# Nanobody design against the ribonuclease P protein component

Target, the ribonuclease P protein component from Enterobacterales: MSQFGLSRELRLLTTRHFKFVFEYPKRVSTRYITILSRFNKRNHPRIGLTVSKKNIKYAHERNRVKRLIRDSFRKNQYQLAEMDFIVIAKIGVSKVDNNELTGILERLWHHHYRLHQKY

Starting binder, a nanobody (VHH): EVQLVESGGGLVQTGDSLRLSCAASGSISSFYVMAWFRQAPGKQRELVARVLLDGSTRYADFAKVRFTISRDTAKQTVYLQMSSLRPEDTAVYYCAVFKFSKTYWGQGTQVTVSS

In silico complex, binder last:
């Protein structure tokens, strides 16, 4: 497991992985990002992305948003609760610059930290 | 700011044990995670183990049997007890602290395991 790499172990890869979260999701939403999450039985979090052409028309913008989401997850992975997360990019998110989107994601991840730093 | 000071590295023989220590200084009221990473020449830095404030641990597969991470919260210190060392454990070992979205790194301590 690399320092901040996103190995296959940390990813939701199959329809069944996504279905697991969709069956009983905890939902936290902002204007541009929704995170669905569900506690897993593993010793680490996992992430899946939903970044659709319907919500973000241009491929380079989809790639930018995916990269920012993956980067923010990687940086937070050792603090996150053992949950499977689905991060959904909403309409309008492509107009949000990197700093603002990173800030939104960091606040959302903070909500999901494991430990007694919950307030 | 958090400052990290590692100690305990050195040259040892295959089969030896070694204990690494890392003391954190500065304000840490919000950080939860202390960890050890390692980096061999030409390879990516990789997790060895991390420990949460409540004592919960997570180990890389290569470390599960031979290494033990622990922490002394009062001293803000994390330890890595390494046993049955092998030449492939040769690396620079880095202490890390995760505080919110920031990661703090120590300078690293060299561990060299000779055959």
């Amino acid at each position: 497991m690399s320092q901040f790499g996103l190995s296959r172990e940390l990813r939701l890869l199959t329809t069944r992985h996504f279905k697991f979260v969709f069956e009983y999701p905890k939902r936290v939403s902002t204007r541009y990002i929704t995170i669905l999450s569900r506690f897993n039985k593993r010793n680490h979090p996992r992430i899946g992305l939903t970044v659709s052409k319907k919500n973000i028309k241009y491929a380079h913008e989809r790639n930018r948003v995916k990269r920012l989401i993956r980067d923010s997850f990687r940086k937070n992975q050792y603090q996150l609760a053992e949950m499977d997360f689905i991060v959904i990019a909403k309409i309008g998110v492509s107009k949000v610059d990197n700093n603002e989107l990173t800030g939104i994601l960091e606040r959302l991840w903070h909500h999901h930290y494991r430990l007694h730093q919950k307030y | 700011e958090v400052q990290l000071v590692e100690s305990g590295g050195g040259l040892v023989q295959t089969g030896d044990s070694l204990r690494l220590s890392c003391a954190a200084s500065g304000s840490i009221s919000s950080f939860y995670v202390m960890a050890w990473f390692r980096q061999a020449p030409g390879k990516q830095r990789e997790l060895v183990a991390r420990v949460l404030l409540d004592g919960s641990t997570r180990y890389a597969d290569f470390a599960k049997v031979r290494f033990t991470i622990s922490r002394d919260t009062a001293k803000q210190t994390v330890y890595l007890q390494m046993s049955s060392l092998r030449p492939e454990d040769t690396a620079v070992y880095y202490c890390a602290v995760f505080k919110f979205s920031k990661t703090y790194w120590g300078q690293g301590t060299q561990v060299t395991v000779s055959s």

The site centres on the target's helical residues K75 to Q79 and on a later stretch from E106 to H116, with N43 and E82 in nearby loops. At the start, the binder's F37, L47 and F98 lie against target Y78, its V33 and F98 meet Q79, and its R50 forms a salt bridge with E82. Numbering runs sequentially along each chain and follows no antibody scheme.

All structures and binding effects described here come from computation, not from experiment.

## Step 1: S30->H, S101->Y

Swapping S30->H and S101->Y gives a design far inferior by the score. Binder S30, in CDR1, has no stable contact, while S101, in CDR3, hydrogen bonds to target E106. The variant has no reliable placement on the target. A tyrosine may be too bulky for the serine's spot, but the swaps cannot be judged separately. The starting design stays.

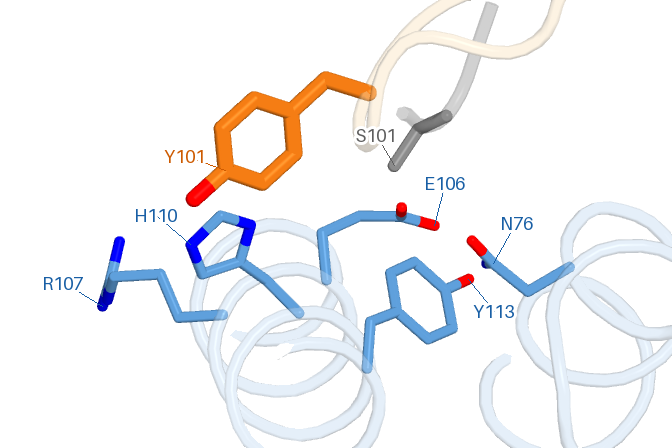
S101->Y near target N76, E106 and H110, with the old side chain gray, the new one orange and target residues blue. Throughout, dashed lines are the polar contacts of just the one model drawn; the description keeps to bonds found in a majority of the models.

## Step 2: F31->V, F98->Y

F31->V with F98->Y is predicted to weaken binding greatly. Binder F31 only grazes target Q117, whereas F98 rests against F4, Y78 and Q79. The modelled complex becomes uncertain, possibly because a hydroxyl is costly to bury where the phenyl ring sits. Neither swap is kept.

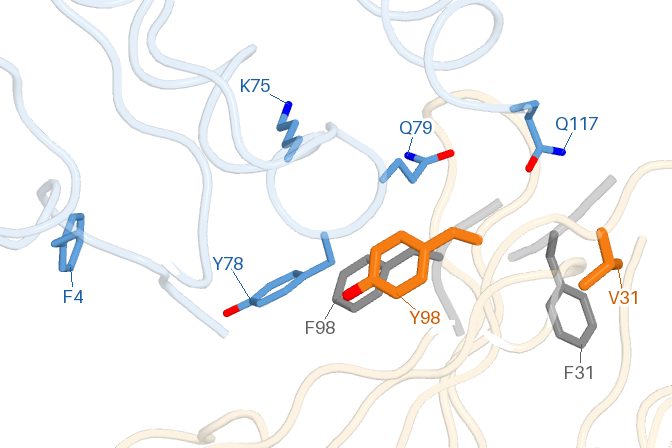
F98->Y and F31->V with target F4, Y78, Q79 and Q117.

## Step 3: S56->D, K99->R

With S56->D and K99->R, the design is superior by the score. In CDR2, binder S56 hardly reaches target R114, but the aspartate forms a salt bridge with it, at the price of lying near the like-charged E82. Binder position 99 brushes Q79 both before and after.

Elsewhere, binder D54 settles against L115 and S101 hydrogen bonds to N76, while F100 loses Y113 and W105 loses F4. The new charge pair is the likeliest source of the gain, though it is not tested alone. Both swaps carry forward.

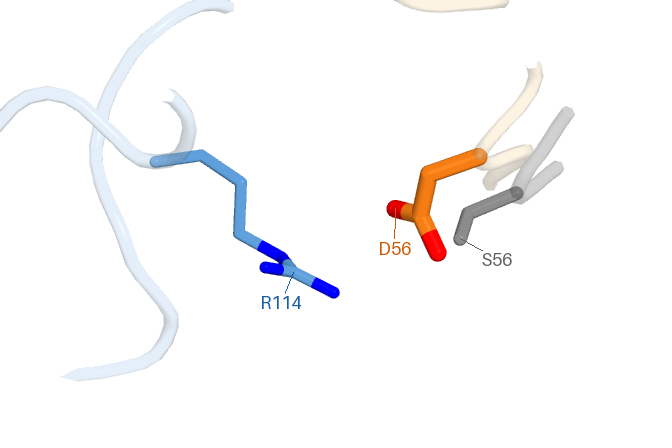
S56->D beside target R114.

## Step 4: Y32->R, V33->M, F98->L

The swaps Y32->R, V33->M and F98->L are far inferior by the score to the best design so far. Beforehand, binder Y32 lightly touches target Q79 and L115, V33 lies against Q79, and F98 covers Y78 and Q79. Afterwards no dependable pose emerges. Lengthening the valine and removing the flat ring at 98 could both spoil the fit around Q79. The variant is dropped.

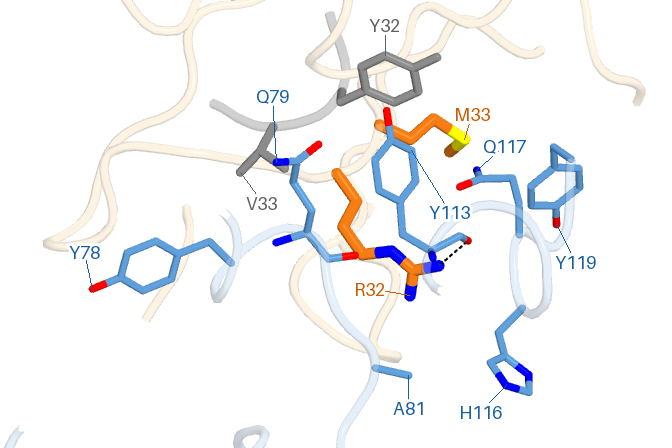
Y32->R and V33->M near target Y78, Q79, Y113 and H116.

## Step 5: D54->F, F100->Y

Weaker binding is predicted for D54->F with F100->Y. Binder position 54 trades target L115 for Y119. The tyrosine at 100 keeps the backbone hydrogen bond to Q79 and the contact with H110, and adds Y113. Binder F31 also gains Q117, but L52 comes away from R114 and L115.

Loosening CDR2 from that patch seems to outweigh the new aromatic contacts, even with binder R50 no longer close to the like-charged R114. The best design so far stands.

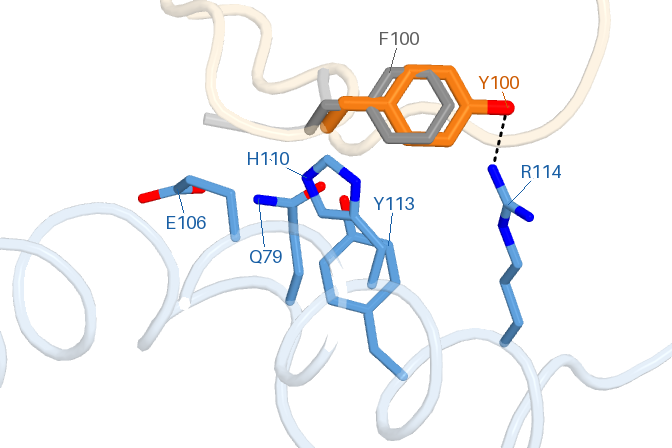
F100->Y among target Q79, H110, Y113 and R114.

## Step 6: L52->F, L53->R

L52->F and L53->R together are predicted to strengthen binding greatly. Binder L52 contacts target R114 and L115, and the phenylalanine lies against R114, where a flat ring suits the arginine's planar, charged group. Position 53 only skims L115 with either side chain.

Much of the change lies elsewhere. Binder Y32 now hydrogen bonds to H110 and nestles against Y113 and H116. Binder R50 loses its salt bridge with E82, but it also leaves the like-charged R114, and D56 no longer sits close to E82. The gain may therefore come from a better-seated interface overall. Both swaps join the best design so far.

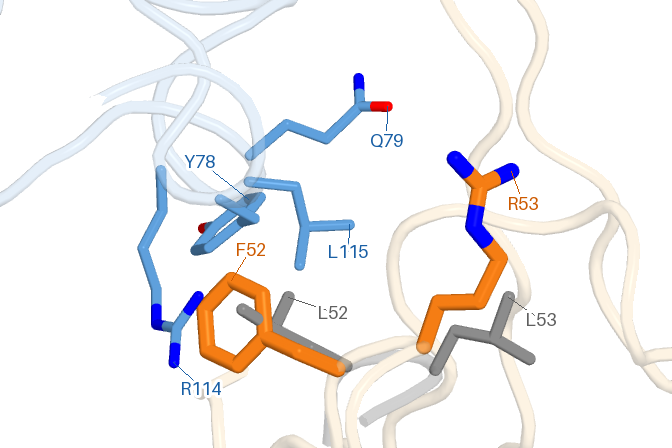
L52->F and L53->R with target Y78, Q79, R114 and L115.

## Step 7: M34->V, F100->G

By the score, M34->V with F100->G is far inferior. Binder M34 makes no lasting target contact. F100 lies against target H110 and makes backbone hydrogen bonds to Q79 and Y113. Glycine removes the ring and makes the loop more flexible, and this variant cannot be placed with confidence. The old contacts alone do not establish why. The step 6 design stays.

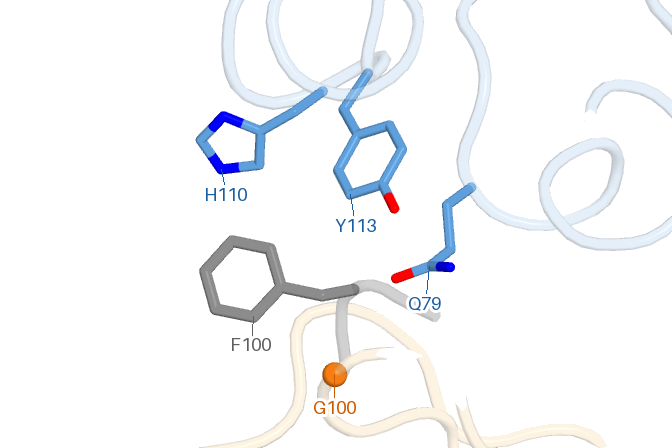
F100->G laid onto the earlier design's pose, with target Q79, H110 and Y113.

## Step 8: Y32->R, F52->L, F98->W

Y32->R, F52->L and F98->W bring a large predicted weakening of binding. The arginine at binder position 32 hydrogen bonds to target Q79 and still meets Y113, but gives up H110, L115 and H116. The leucine at 52 leaves R114, and the tryptophan at 98 keeps Y78 but not Q79.

The binder shifts: its R58 finds the backbone of Q77 and L80, while D54 and D56 lose contacts around R114. The new hydrogen bonds apparently cannot make up for the loosened hold on H110 to H116. None of the swaps is kept.

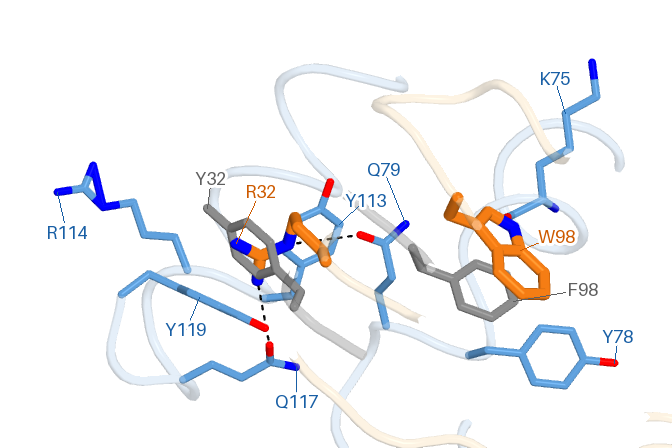
Y32->R and F98->W near target Y78, Q79, Y113 and R114.

## Step 9: F98->N, R99->E

The pair F98->N and R99->E proves far inferior by the score and leaves the pose unresolved. A small polar asparagine offers little of the surface that binder F98 lays on target Y78 and Q79, which may explain the result. Binder R99 scarcely meets Q79, although reversing its charge could also matter. Both swaps are discarded.

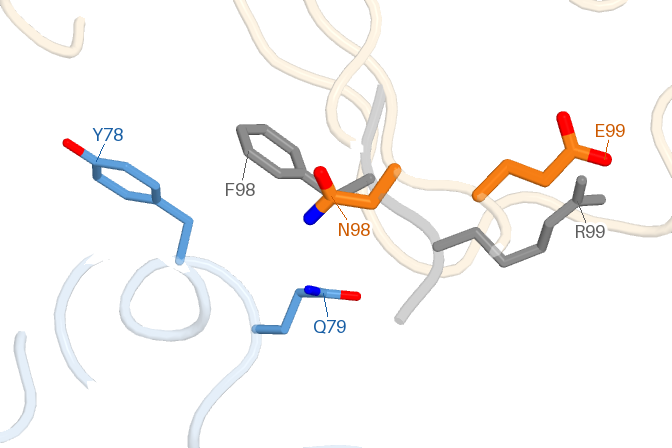
F98->N and R99->E laid onto the earlier design's pose, with target Y78 and Q79.

## Step 10: V33->M, R58->N, F100->M

Binding is predicted to weaken sharply with V33->M, R58->N and F100->M. The swaps alter binder V33 against target Q79, F100 against H110, and R58, which forms a salt bridge with E82 while lying near R114. Neutral asparagine cannot keep that bridge, and methionine may crowd Q79. With no trustworthy pose, the cause remains open. The best design so far is unchanged.

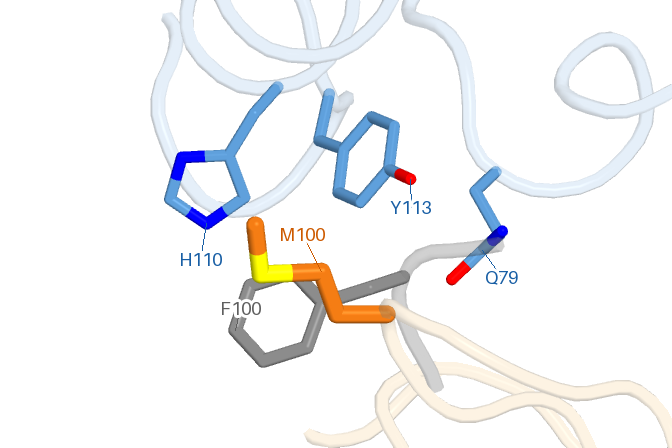
F100->M laid onto the earlier design's pose, with target Q79, H110 and Y113.

## Step 11: F98->R, R99->L, S101->Q

Making F98->R, R99->L and S101->Q in CDR3 yields a design far inferior by the score. A flexible, charged side chain replaces the binder's ring on target Y78 and Q79, a light touch on Q79 is altered, and a longer residue replaces the serine against E106. No clear binding mode results, plausibly because the loop no longer fits. The variant is set aside.

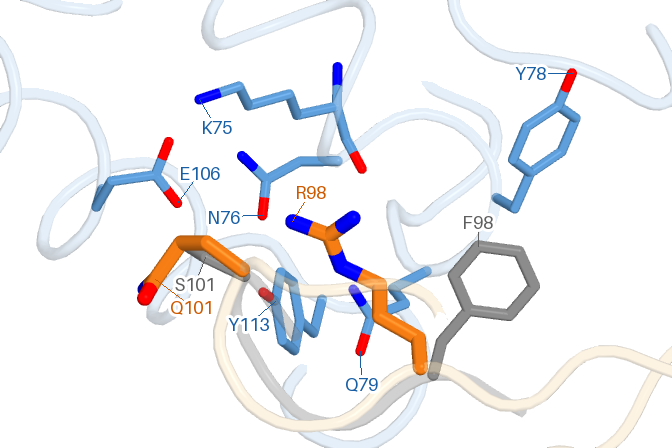
F98->R and S101->Q laid onto the earlier design's pose, with target N76, Y78, Q79 and E106.

## Step 12: Y32->D, R53->I

Y32->D with R53->I is predicted to weaken binding by a wide margin. Binder Y32 spans target Q79, Y113, L115 and H116 and hydrogen bonds to H110, whereas the short aspartate only grazes Q79. The isoleucine at 53 loses a faint contact with L115. Binder D54 leaves L115 too, though S101 gains a hydrogen bond to N76. Losing the tyrosine's reach is probably the main cost, and neither swap carries forward.

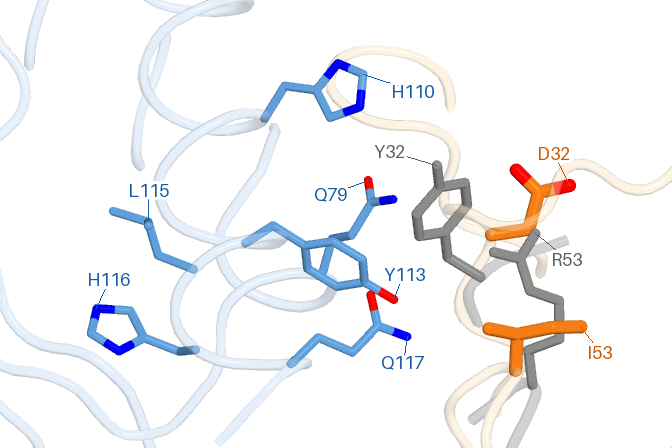
Y32->D and R53->I with target Q79, H110, Y113, L115 and H116.

## Step 13: F52->W, R58->P, S101->R

The score rates F52->W, R58->P and S101->R as far inferior. The variant has no convincing pose. Tryptophan enlarges the binder's ring against target R114, proline removes the charge paired with E82 and constrains the backbone, and arginine adds bulk beside E106. Any of these could be responsible. The step 6 design remains in place.

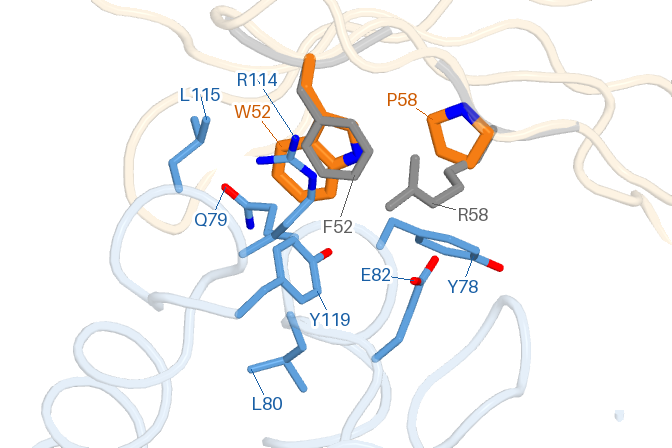
F52->W and R58->P laid onto the earlier design's pose, with target E82, R114 and L115.

## Step 14: Y32->V, D56->P

Much weaker binding is predicted after Y32->V and D56->P. Valine at binder position 32 keeps target Q79 and Y113 but reaches neither H110 nor L115 and H116. Proline at 56 loses the salt bridge with R114, and binder F52 and D54 let go of R114 as well. This suggests that the CDR2 contacts support one another, although the smaller residue at 32 may contribute. Both swaps are rejected.

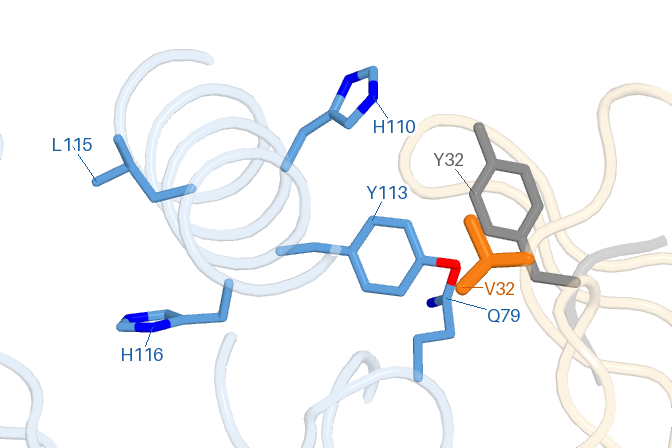
Y32->V with target Q79, H110, Y113, L115 and H116.

## Step 15: R50->T, S101->H

R50->T plus S101->H comes out far inferior by the score. Binder R50 lies along target Y78 and hydrogen bonds to the backbone of N43 and Y78, which threonine is probably too short to do. Histidine puts a ring where the small S101 meets E106. The placement becomes too uncertain to tell these effects apart, and the best design so far holds.

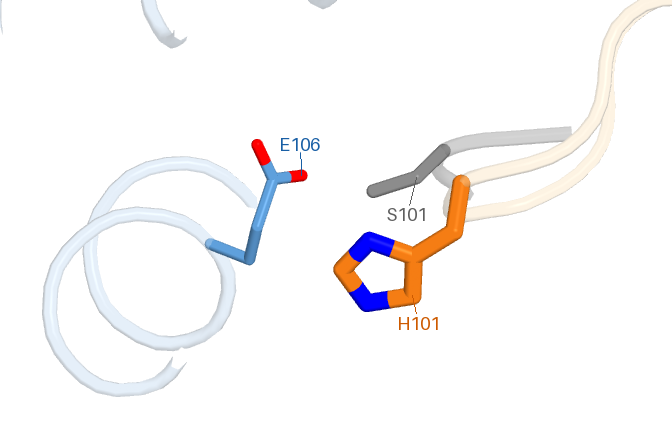
S101->H laid onto the earlier design's pose, beside target E106.

## Step 16: Y32->D, D54->L

For Y32->D with D54->L, the prediction is a large weakening of binding. As in step 12, the binder's aspartate at 32 keeps only a trace of contact with target Q79. Leucine at 54 gives up the salt bridge with R114 and the contact with L115, landing on K118.

The binder moves, so that its F31 meets Q79 and R114 while F52 and D56 leave R114. Removing both a broad ring and a charge partner seems to unseat it. The swaps are not kept.

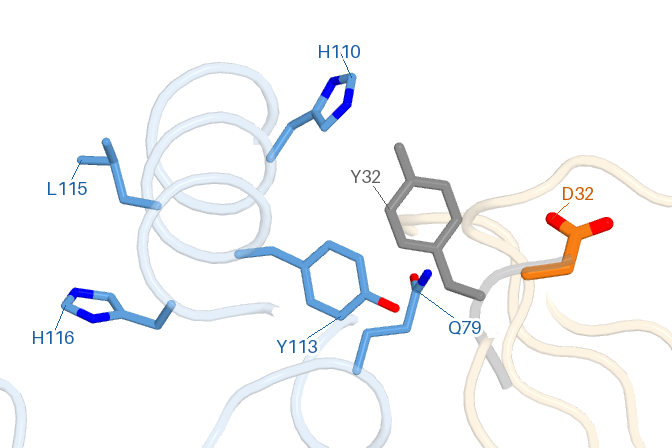
Y32->D with target Q79, H110, Y113, L115 and H116.

## Step 17: M34->V, F100->G, K102->T

The combination M34->V, F100->G and K102->T is superior by the score. Binder positions 34 and 102 have no stable target contact before or after. G100 loses target H110 and Y113 but keeps the backbone hydrogen bond to Q79, which needs no side chain. Binder S101 gains contact with K75 and a hydrogen bond to N76.

This variant differs from that of step 7 only by K102->T, so that swap accounts for the turnaround in this background. Its contacts do not explain why. It may change the shape of CDR3, or remove a positive charge near a basic target. All three swaps are kept.

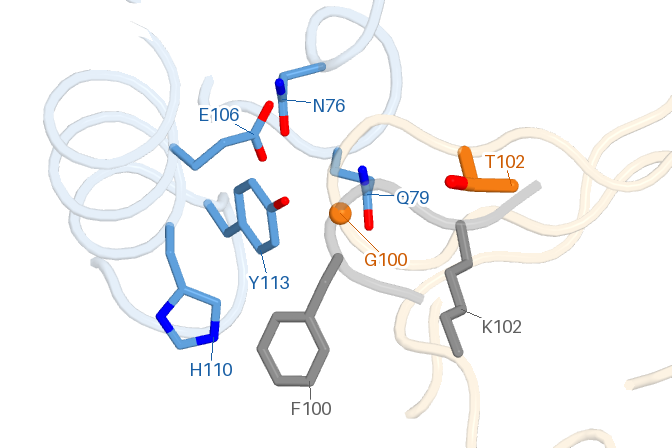
F100->G and K102->T with target N76, Q79, E106, H110 and Y113.

## The overall best design

The step 17 design is far superior to the start by the score, and its interface is predicted with confidence. It carries M34->V, L52->F, L53->R, S56->D, K99->R, F100->G and K102->T.

Final binder: EVQLVESGGGLVQTGDSLRLSCAASGSISSFYVVAWFRQAPGKQRELVARVFRDGDTRYADFAKVRFTISRDTAKQTVYLQMSSLRPEDTAVYYCAVFRGSTTYWGQGTQVTVSS

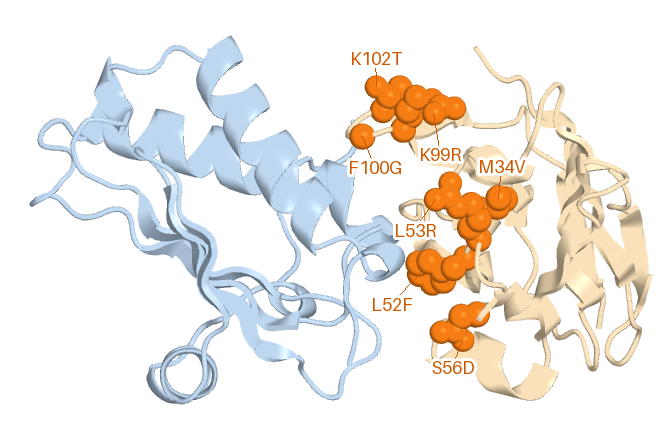
The final complex, with the target pale blue, the binder pale orange and the side chains that differ from the start as orange spheres.

## What this target wants from a binder

Around target Y78 and Q79, the predictions favor a snug, largely nonpolar surface made of binder V33, F37, L47 and F98. They also favor a long arginine at 50 that reaches the backbone of N43 and Y78. Every variant replacing F98 fares much worse, though each carries other swaps too.

From target H110 to H116, they favor a tyrosine at binder position 32, which supplies both a broad ring and hydrogen bonds. Target R114 and L115 suit a phenylalanine at 52 and aspartates at 54 and 56, with D56 pairing with R114. Binder R58 provides the opposite charge for target E82.

In CDR3, the predictions favor a backbone hydrogen bond from position 100 to target Q79 and a small serine at 101 beside K75 and N76. Glycine at 100 is favored only in the company of T102.

The changes to avoid, all inferred from combined swaps, are replacing the rings at binder positions 32 and 98, enlarging 33 or 101, putting proline at 56 or 58, and removing the charged side chains at 50, 54, 56 and 58.